Client: The target is a JAB domain-containing protein from Sphingobium: MVAGMRNPASLQLLVLDDEWRPLHRLHADHDWRRTMDALLRWDSRWLAIEQRRTGGLLPHWADIRLTRVLSKRLRPMEIGLADHVIHSGQGRFSFREAGLL

The starting minibinder is: MRLRDMSDEELDALIAQGDRDMDRYVHYSKIMERLMREYPANSEKFLMIDMDEFYEEFDPEEPTDEEIVEFFLEKVQ

In silico complex, binder last:
């Protein structure tokens, strides 16, 4: 039993428009083919990460690494990572608000 | 280059890379869970370690599980 463990099934990827409004949601249990297909289908230049966990709001090093890696990977294709948001209970942590993006 | 301008081969490579990044995230998350479970008194300290030091130590190489564990334990001593 591991509360708050970041399971890819608890992660969602959001395909966003140019005003960062959600166009489509993908569960992390989709392979990246579905993510690429969605970005092409919506002609989107923005992606966001949302996740839910029970163990607290502060990102772990793995969360920070994922954000940095994805941002770096997507930038050459002119796709930006708009935010990475962690929800826990009633709280919310935003990487962009914290200056981590 | 826009995503729509990529060849099928380029897209397939990007997809495989993304899948690997997600697998790595799950794996590293499990290591953190293990560290926090095995060393509960240090759990807050593990969360406060400067991740720039991690990137400077290992990137672009992927560290082994032992190397990751040793990195974190060394930083909290």
């Amino acid at each position: 039993m591991v509360a708050g463990m970041r399971n890819p099934a608890s992660l969602q990827l959001l395909v966003l428009d140019d005003e960062w409004r959600p166009l489509h949601r993908l569960h992390a249990d989709h392979d990246w083919r579905r993510t690429m297909d969605a970005l092409l289908r919506w002609d989107s230049r923005w992606l966001a990460i949302e996740q839910r966990r029970t163990g607290g709001l502060l990102p772990h090093w793995a969360d920070i690494r994922l954000t940095r890696v994805l941002s770096k990977r997507l930038r050459p294709m002119e796709i930006g990572l708009a935010d990475h948001v962690i929800h826990s209970g009633q709280g919310r942590f935003s990487f962009r608000e914290a200056g981590l993006l | 280059m826009r995503l729509r301008d990529m060849s099928d081969e380029e897209l397939d490579a990007l997809i495989a890379q993304g899948d690997r990044d997600m697998d790595r995230y799950v794996h590293y998350s499990k290591i953190m869970e293990r560290l926090m479970r095995e060393y509960p008194a240090n759990s807050e300290k593990f969360l406060m370690i400067d991740m720039d030091e991690f990137y400077e130590e290992f990137d672009p190489e992927e560290p082994t599980d032992e190397e990751i564990v040793e990195f974190f334990l060394e930083k909290v001593q």

All structures and outcomes here come from comparing computed models, not from measurements.

The first candidate has Leu14→Gly, Asp19→Pro, Arg24→Glu and Asp52→Glu. Leu14 touches target Met36 and Met77, Asp19 hydrogen-bonds to target Trp32's backbone, Arg24 lies near target Arg65, and Asp52 pairs with target Arg68. What happens?

Consultant: Predicted binding is greatly reduced, and no reliable pose emerges. Glycine and proline may both destabilize the first helix, though no edit is isolated.

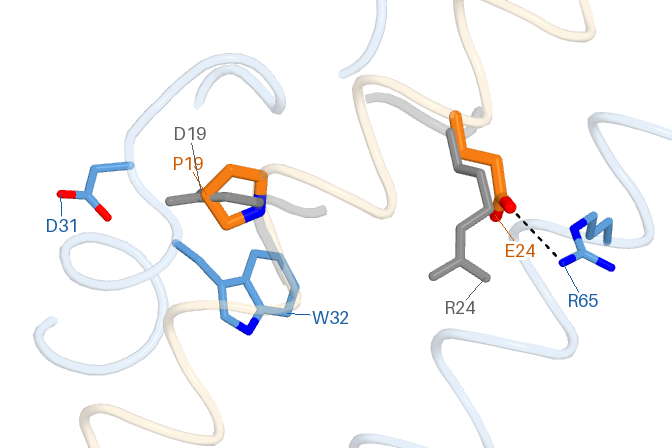
Asp19→Pro and Arg24→Glu near target Asp31, Trp32 and Arg65, with old side chains gray, new ones orange and target residues blue. Throughout, dashed lines are the polar contacts of just the one model drawn; only those that persist from model to model count as bonds in the text.

Client: What about Asp12→Ala, Leu14→Asp, Tyr25→Glu and Tyr55→Asn? Asp12 pairs with target Arg33, and Tyr55 touches target Arg68. Tyr25 nestles among target Leu11, Ala62 and Leu66, hydrogen-bonding to Gln51 and Asp63.

Consultant: This is a far poorer predicted binder. Asp14 and Glu25 form salt bridges with target Arg73 and Arg65, but the Arg33 bridge and the tyrosine's hydrogen bonds vanish. New charge pairs apparently cannot replace the original fit.

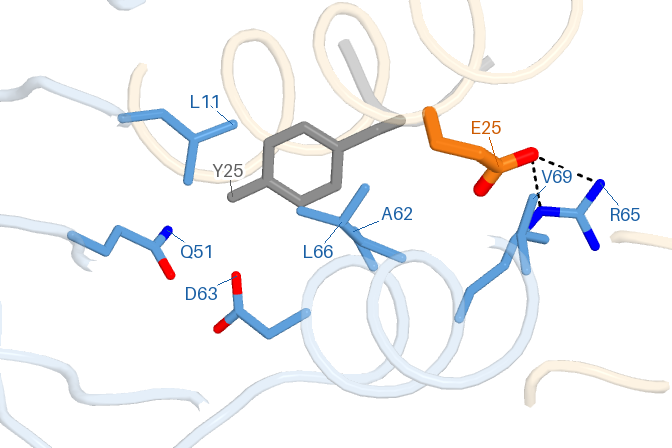
Tyr25→Glu among target Leu11, Gln51, Asp63 and Arg65.

Client: And Leu11→Gly, Arg24→Tyr, Tyr55→Leu and Phe72→Met? Binder Leu11 grazes target Leu40, and Phe72 rests against target Trp61.

Consultant: The set is predicted to be damaging. Leu55 only brushes target Arg68, while binder positions 32 and 72 lose target Trp61. Thinner packing is a plausible cause.

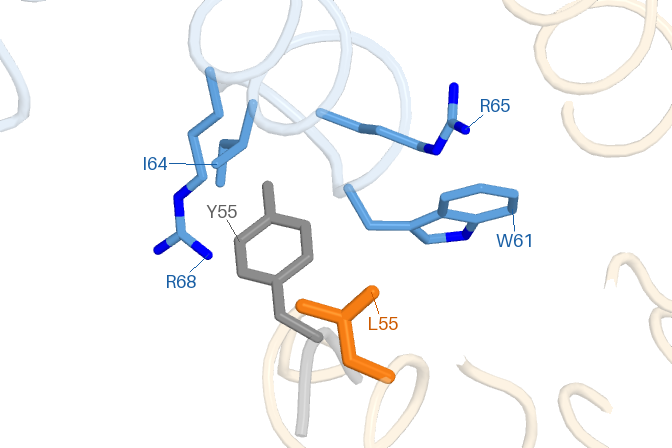
Tyr55→Leu beside target Trp61, Ile64, Arg65 and Arg68.

Client: Suppose Arg24→Tyr comes with Tyr28→Glu, where Tyr28 lies against target Trp61 and Arg65?

Consultant: Predicted binding is essentially unchanged. Glu28 keeps the Trp61 contact and pairs with Arg65, which Tyr24 skims. Better charge matching here seems to buy little, and the parent sequence stays.

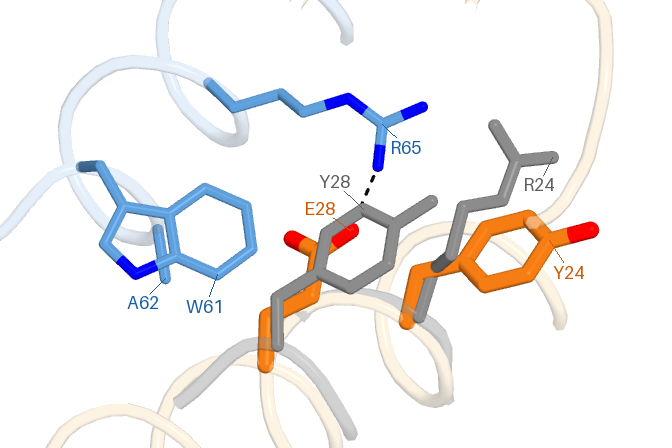
Tyr28→Glu and Arg24→Tyr near target Trp61, Ala62 and Arg65.

Client: How about Gln17→Lys, Tyr28→Asn, Lys30→Arg and Met48→Glu? Gln17 touches target Arg73, Lys30 touches target Met5, and Met48 has no stable partner.

Consultant: These are predicted to be tolerated, without a gain to carry forward. Lys17 stays against target Arg73 despite their like charges, Asn28 meets target Trp61 and Ala62, and Arg30 leaves Met5. The ring at position 28 looks dispensable.

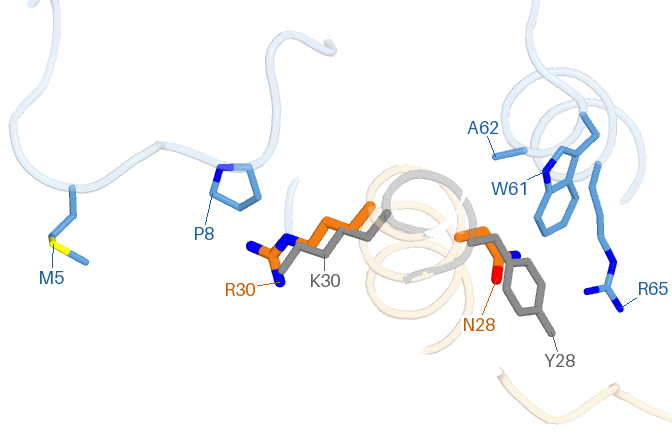
Tyr28→Asn and Lys30→Arg with target Met5, Trp61 and Ala62.

Client: Take Arg2→Glu, Gln17→Asp, Lys30→Phe and Met51→Glu. Arg2 pairs with target Asp43 and touches Glu78, while Met51 sits on target Trp61 and Ile64.

Consultant: The combination is predicted to be severely damaging, leaving the binder's placement uncertain. Glu2 could repel the target's acids, and Glu51 would put a charge on a nonpolar patch.

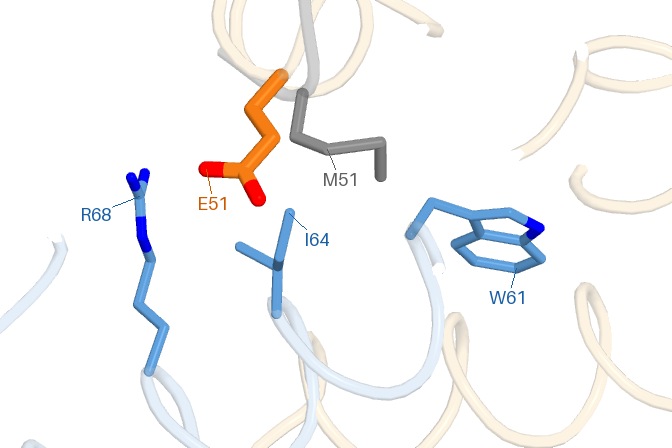
Met51→Glu, overlaid on the parent's pose, near target Trp61, Ile64 and Arg68.

Client: What of Arg4→Tyr, Asp19→Val, Tyr28→Ile and Ser29→Tyr? Arg4 also pairs with target Asp43, and Ser29 just reaches target Ala62.

Consultant: Predicted binding is sharply reduced, with no dependable pose. The new side chains cannot supply Arg4's salt bridge or Asp19's hydrogen bond, and Tyr29 might crowd the interface.

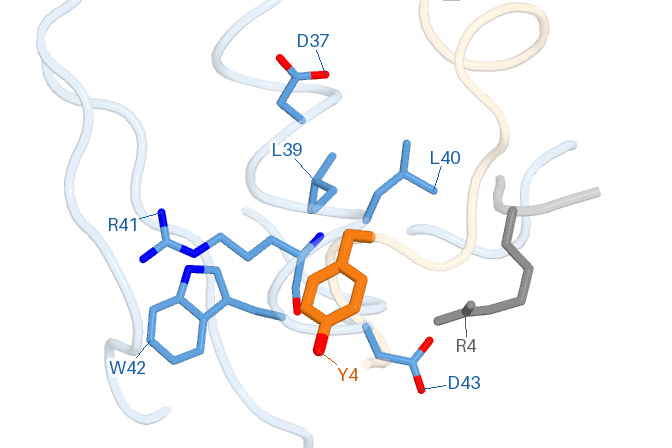
Arg4→Tyr, overlaid on the parent's pose, near target Leu39, Leu40 and Asp43.

Client: And Leu11→Ile with Tyr25→Arg, replacing the tyrosine that bonds to target Gln51 and Asp63?

Consultant: That gives a poorer predicted binder. Ile11 makes no lasting contact. Arg25 still touches target Leu11, Ala62 and Leu66 and pairs with Asp63, but loses Gln51. A flexible, charged chain probably suits this partly nonpolar pocket less than a ring does.

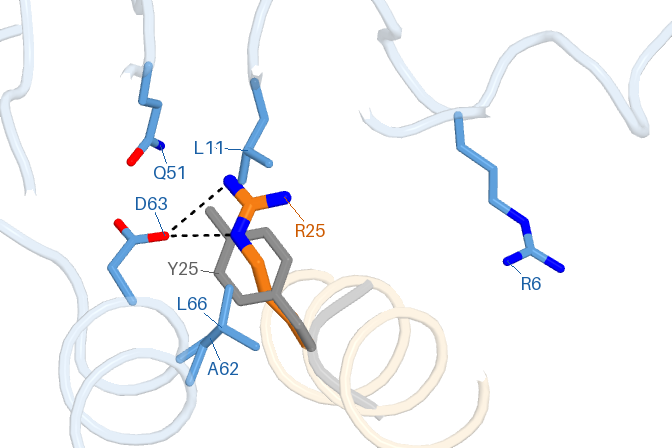
Tyr25→Arg among target Leu11, Gln51, Asp63 and Leu66.

Client: What if Gln17→Lys, Tyr28→Asn and Lys30→Arg come with Met51→Val, at the contact with target Trp61 and Ile64?

Consultant: Predicted binding is about the same, so the parent sequence stands. Val51 retains both contacts, suggesting that a smaller nonpolar residue suffices.

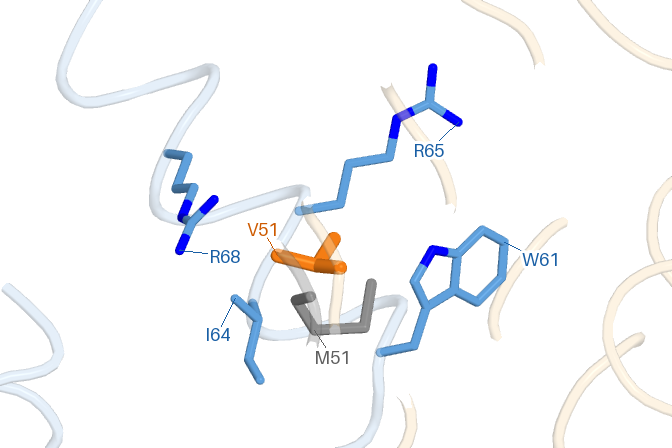
Met51→Val beside target Trp61 and Ile64.

Client: Consider Ile15→Leu and Val26→Ile. Ile15 lies against target Trp32, Arg33 and Met36, and Val26 against target Pro8.

Consultant: Conservative as they look, they are predicted to be very damaging together. Leu15 keeps the same partners, and Ile26 trades Pro8 for target Val2. The contacts do not explain so large a loss.

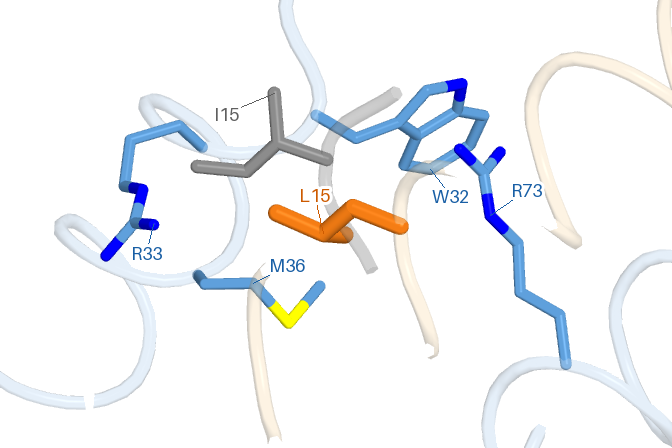
Ile15→Leu against target Trp32, Arg33 and Met36.

Client: How do Arg2→Tyr and Glu33→Gln fare? Arg2 contacts target Asp43 and Glu78, while Glu33 grazes target Met5.

Consultant: The result is a much poorer predicted binder that cannot be placed reliably. As with Glu2, removing a positive charge beside the target's acids may matter, though neither edit at position 2 comes alone.

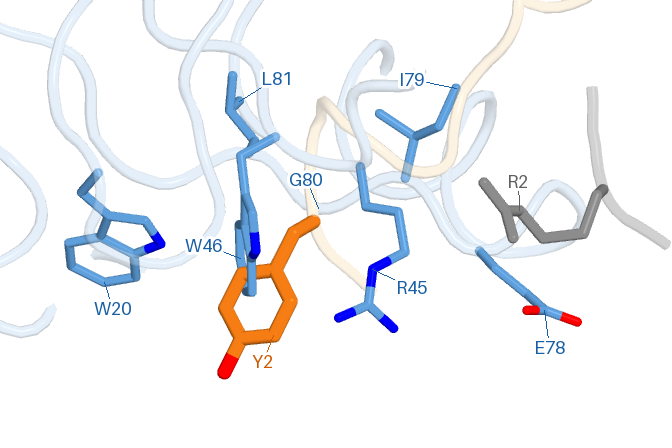
Arg2→Tyr, overlaid on the parent's pose, near target Arg45, Glu78 and Ile79.

Client: What about Gly18→Leu, Met22→Phe, Met51→Ile and Tyr55→Phe? Gly18's backbone hydrogen-bonds to target Trp32, which Met22 also touches. Met51 meets target Trp61 and Ile64, and Tyr55 meets target Arg68.

Consultant: Predicted binding is improved, and this becomes the parent sequence. Leu18 reaches target Trp32, Arg73 and Leu74, and Phe22 meets target Leu11. Ile51 keeps its partners and, like Phe55, touches target Arg65. Fuller nonpolar packing probably helps, and leucine favors a helix more than glycine does, but the credit belongs to the set.

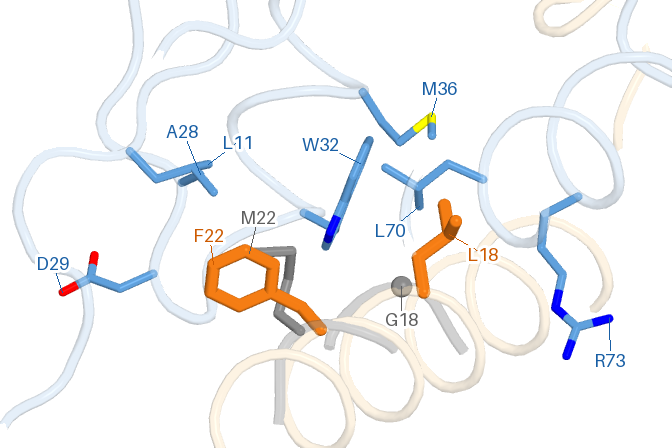
Met22→Phe and Gly18→Leu among target Leu11, Trp32 and Arg73.

Client: From there, take Arg4→Leu, Ile15→Val, Tyr25→Phe and Phe54→Ala. The old residues' target partners include Asp43, Met36, Asp63 and Trp61, respectively.

Consultant: Predicted binding is reduced, and the binder shifts. All those contacts go: Leu4 settles on target Leu40, and Phe25 on target Arg65, Leu66 and Val69. Tyr25's hydroxyl may help hold the helix in register, although the other edits confound this.

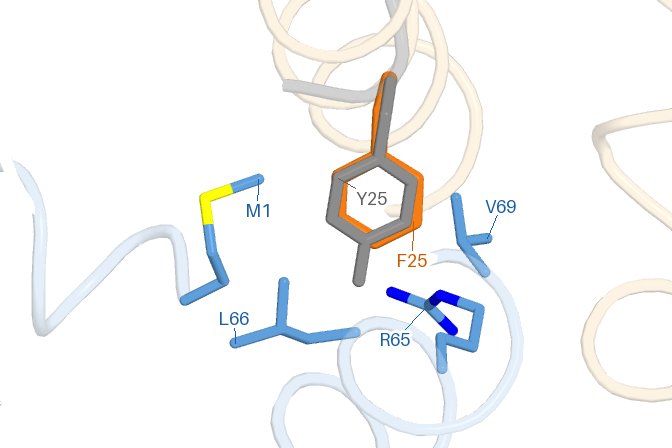
Tyr25→Phe near target Arg65, Leu66 and Val69, with the old binder overlaid on the new pose.

Client: And Met32→Ile with Met48→Lys? Met32 touches target His60 and Trp61, while Met48 has no regular partner.

Consultant: The pair is predicted to be advantageous and joins the parent sequence. Ile32 keeps Trp61, and Lys48 makes no stable contact. The backbone of binder Ile49 gains a hydrogen bond to Trp61, and Phe55 reaches target Val69, so the benefit may come indirectly from better seating.

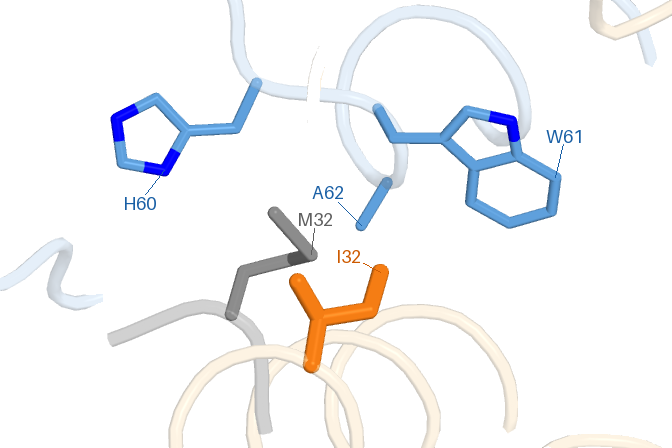
Met32→Ile beside target His60, Trp61 and Ala62.

Client: How about Val26→Leu and Pro63→Val? Val26 rests on target Pro8, and Pro63 lies in a loop without lasting target contact.

Consultant: This is a poorer predicted binder. Leu26 moves to target Leu66 as the pose changes, Leu18 loses target Leu74, and Asp19 loses its bond to target Trp32. Both larger residues tried at position 26 leave Pro8, hinting at limited room.

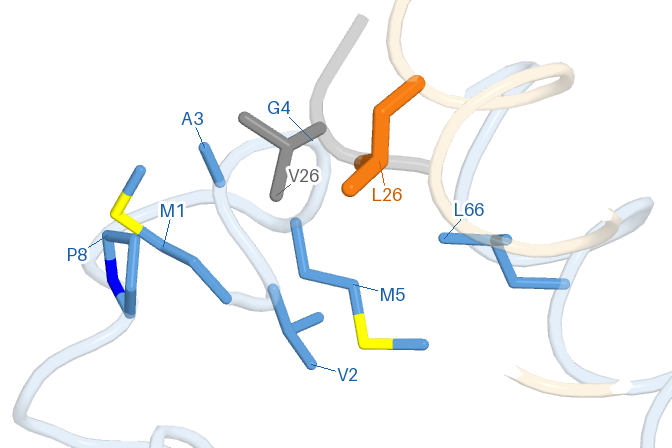
Val26→Leu near target Val2, Pro8 and Leu66.

Client: What of Asp12→Gly, Leu18→Asn, Phe22→Met and Phe54→Arg? Asp12 pairs with target Arg33, Leu18 and Phe54 cover target Trp32 and Trp61 respectively, and Phe22 touches target Leu11, Ala28 and Leu66.

Consultant: They are predicted to be highly damaging, with no trustworthy pose. Polar residues probably suit those tryptophan patches badly, and glycine may loosen the helix.

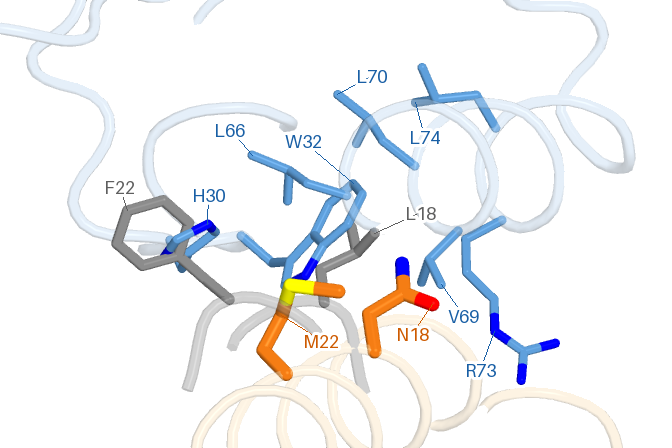
Phe22→Met and Leu18→Asn near target Trp32, Leu66, Arg73 and Leu74.

Client: Which design comes out best?

Consultant: The one carrying Gly18→Leu, Met22→Phe, Met32→Ile, Met48→Lys, Met51→Ile and Tyr55→Phe, a far better predicted binder than the start: MRLRDMSDEELDALIAQLDRDFDRYVHYSKIIERLMREYPANSEKFLKIDIDEFFEEFDPEEPTDEEIVEFFLEKVQ

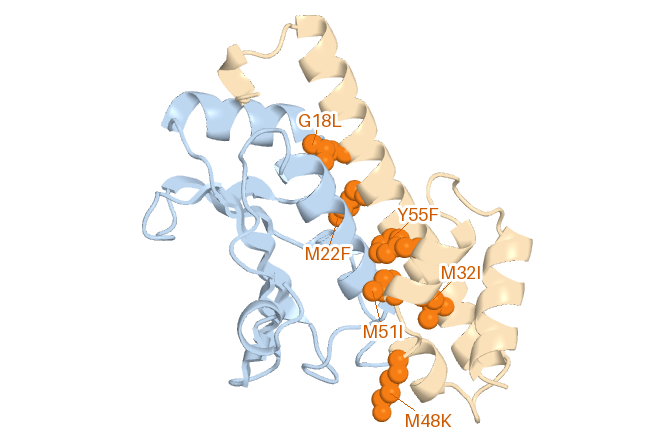
The final complex, with the target pale blue, the binder pale orange and side chains that differ from the start as orange spheres.

Client: So what does this target want?

Consultant: The predictions favor nonpolar cover for two target tryptophans: binder Ile15 and Leu18 at Trp32, and binder Ile32, Ile51, Phe54 and Phe72 at Trp61, with Phe55 nearby. Between them, they favor Phe22 against target Leu11, a compact Val26 on target Pro8, and Tyr25, which combines ring packing with a hydrogen bond to target Asp63. They also favor keeping the binder's Arg2 and Arg4 near target Glu78 and Asp43, Asp12 opposite target Arg33, Leu14 on target Met77, and Asp19 at Trp32's backbone.

Binder positions 17, 24, 28 and 30 appear more forgiving. The predictions disfavor glycine or proline in the first helix, charges at nonpolar contacts such as 14, 51 and 54, and replacing Ile15, Tyr25 or Val26 even with similar residues. Because the edits come in groups, each preference remains an inference.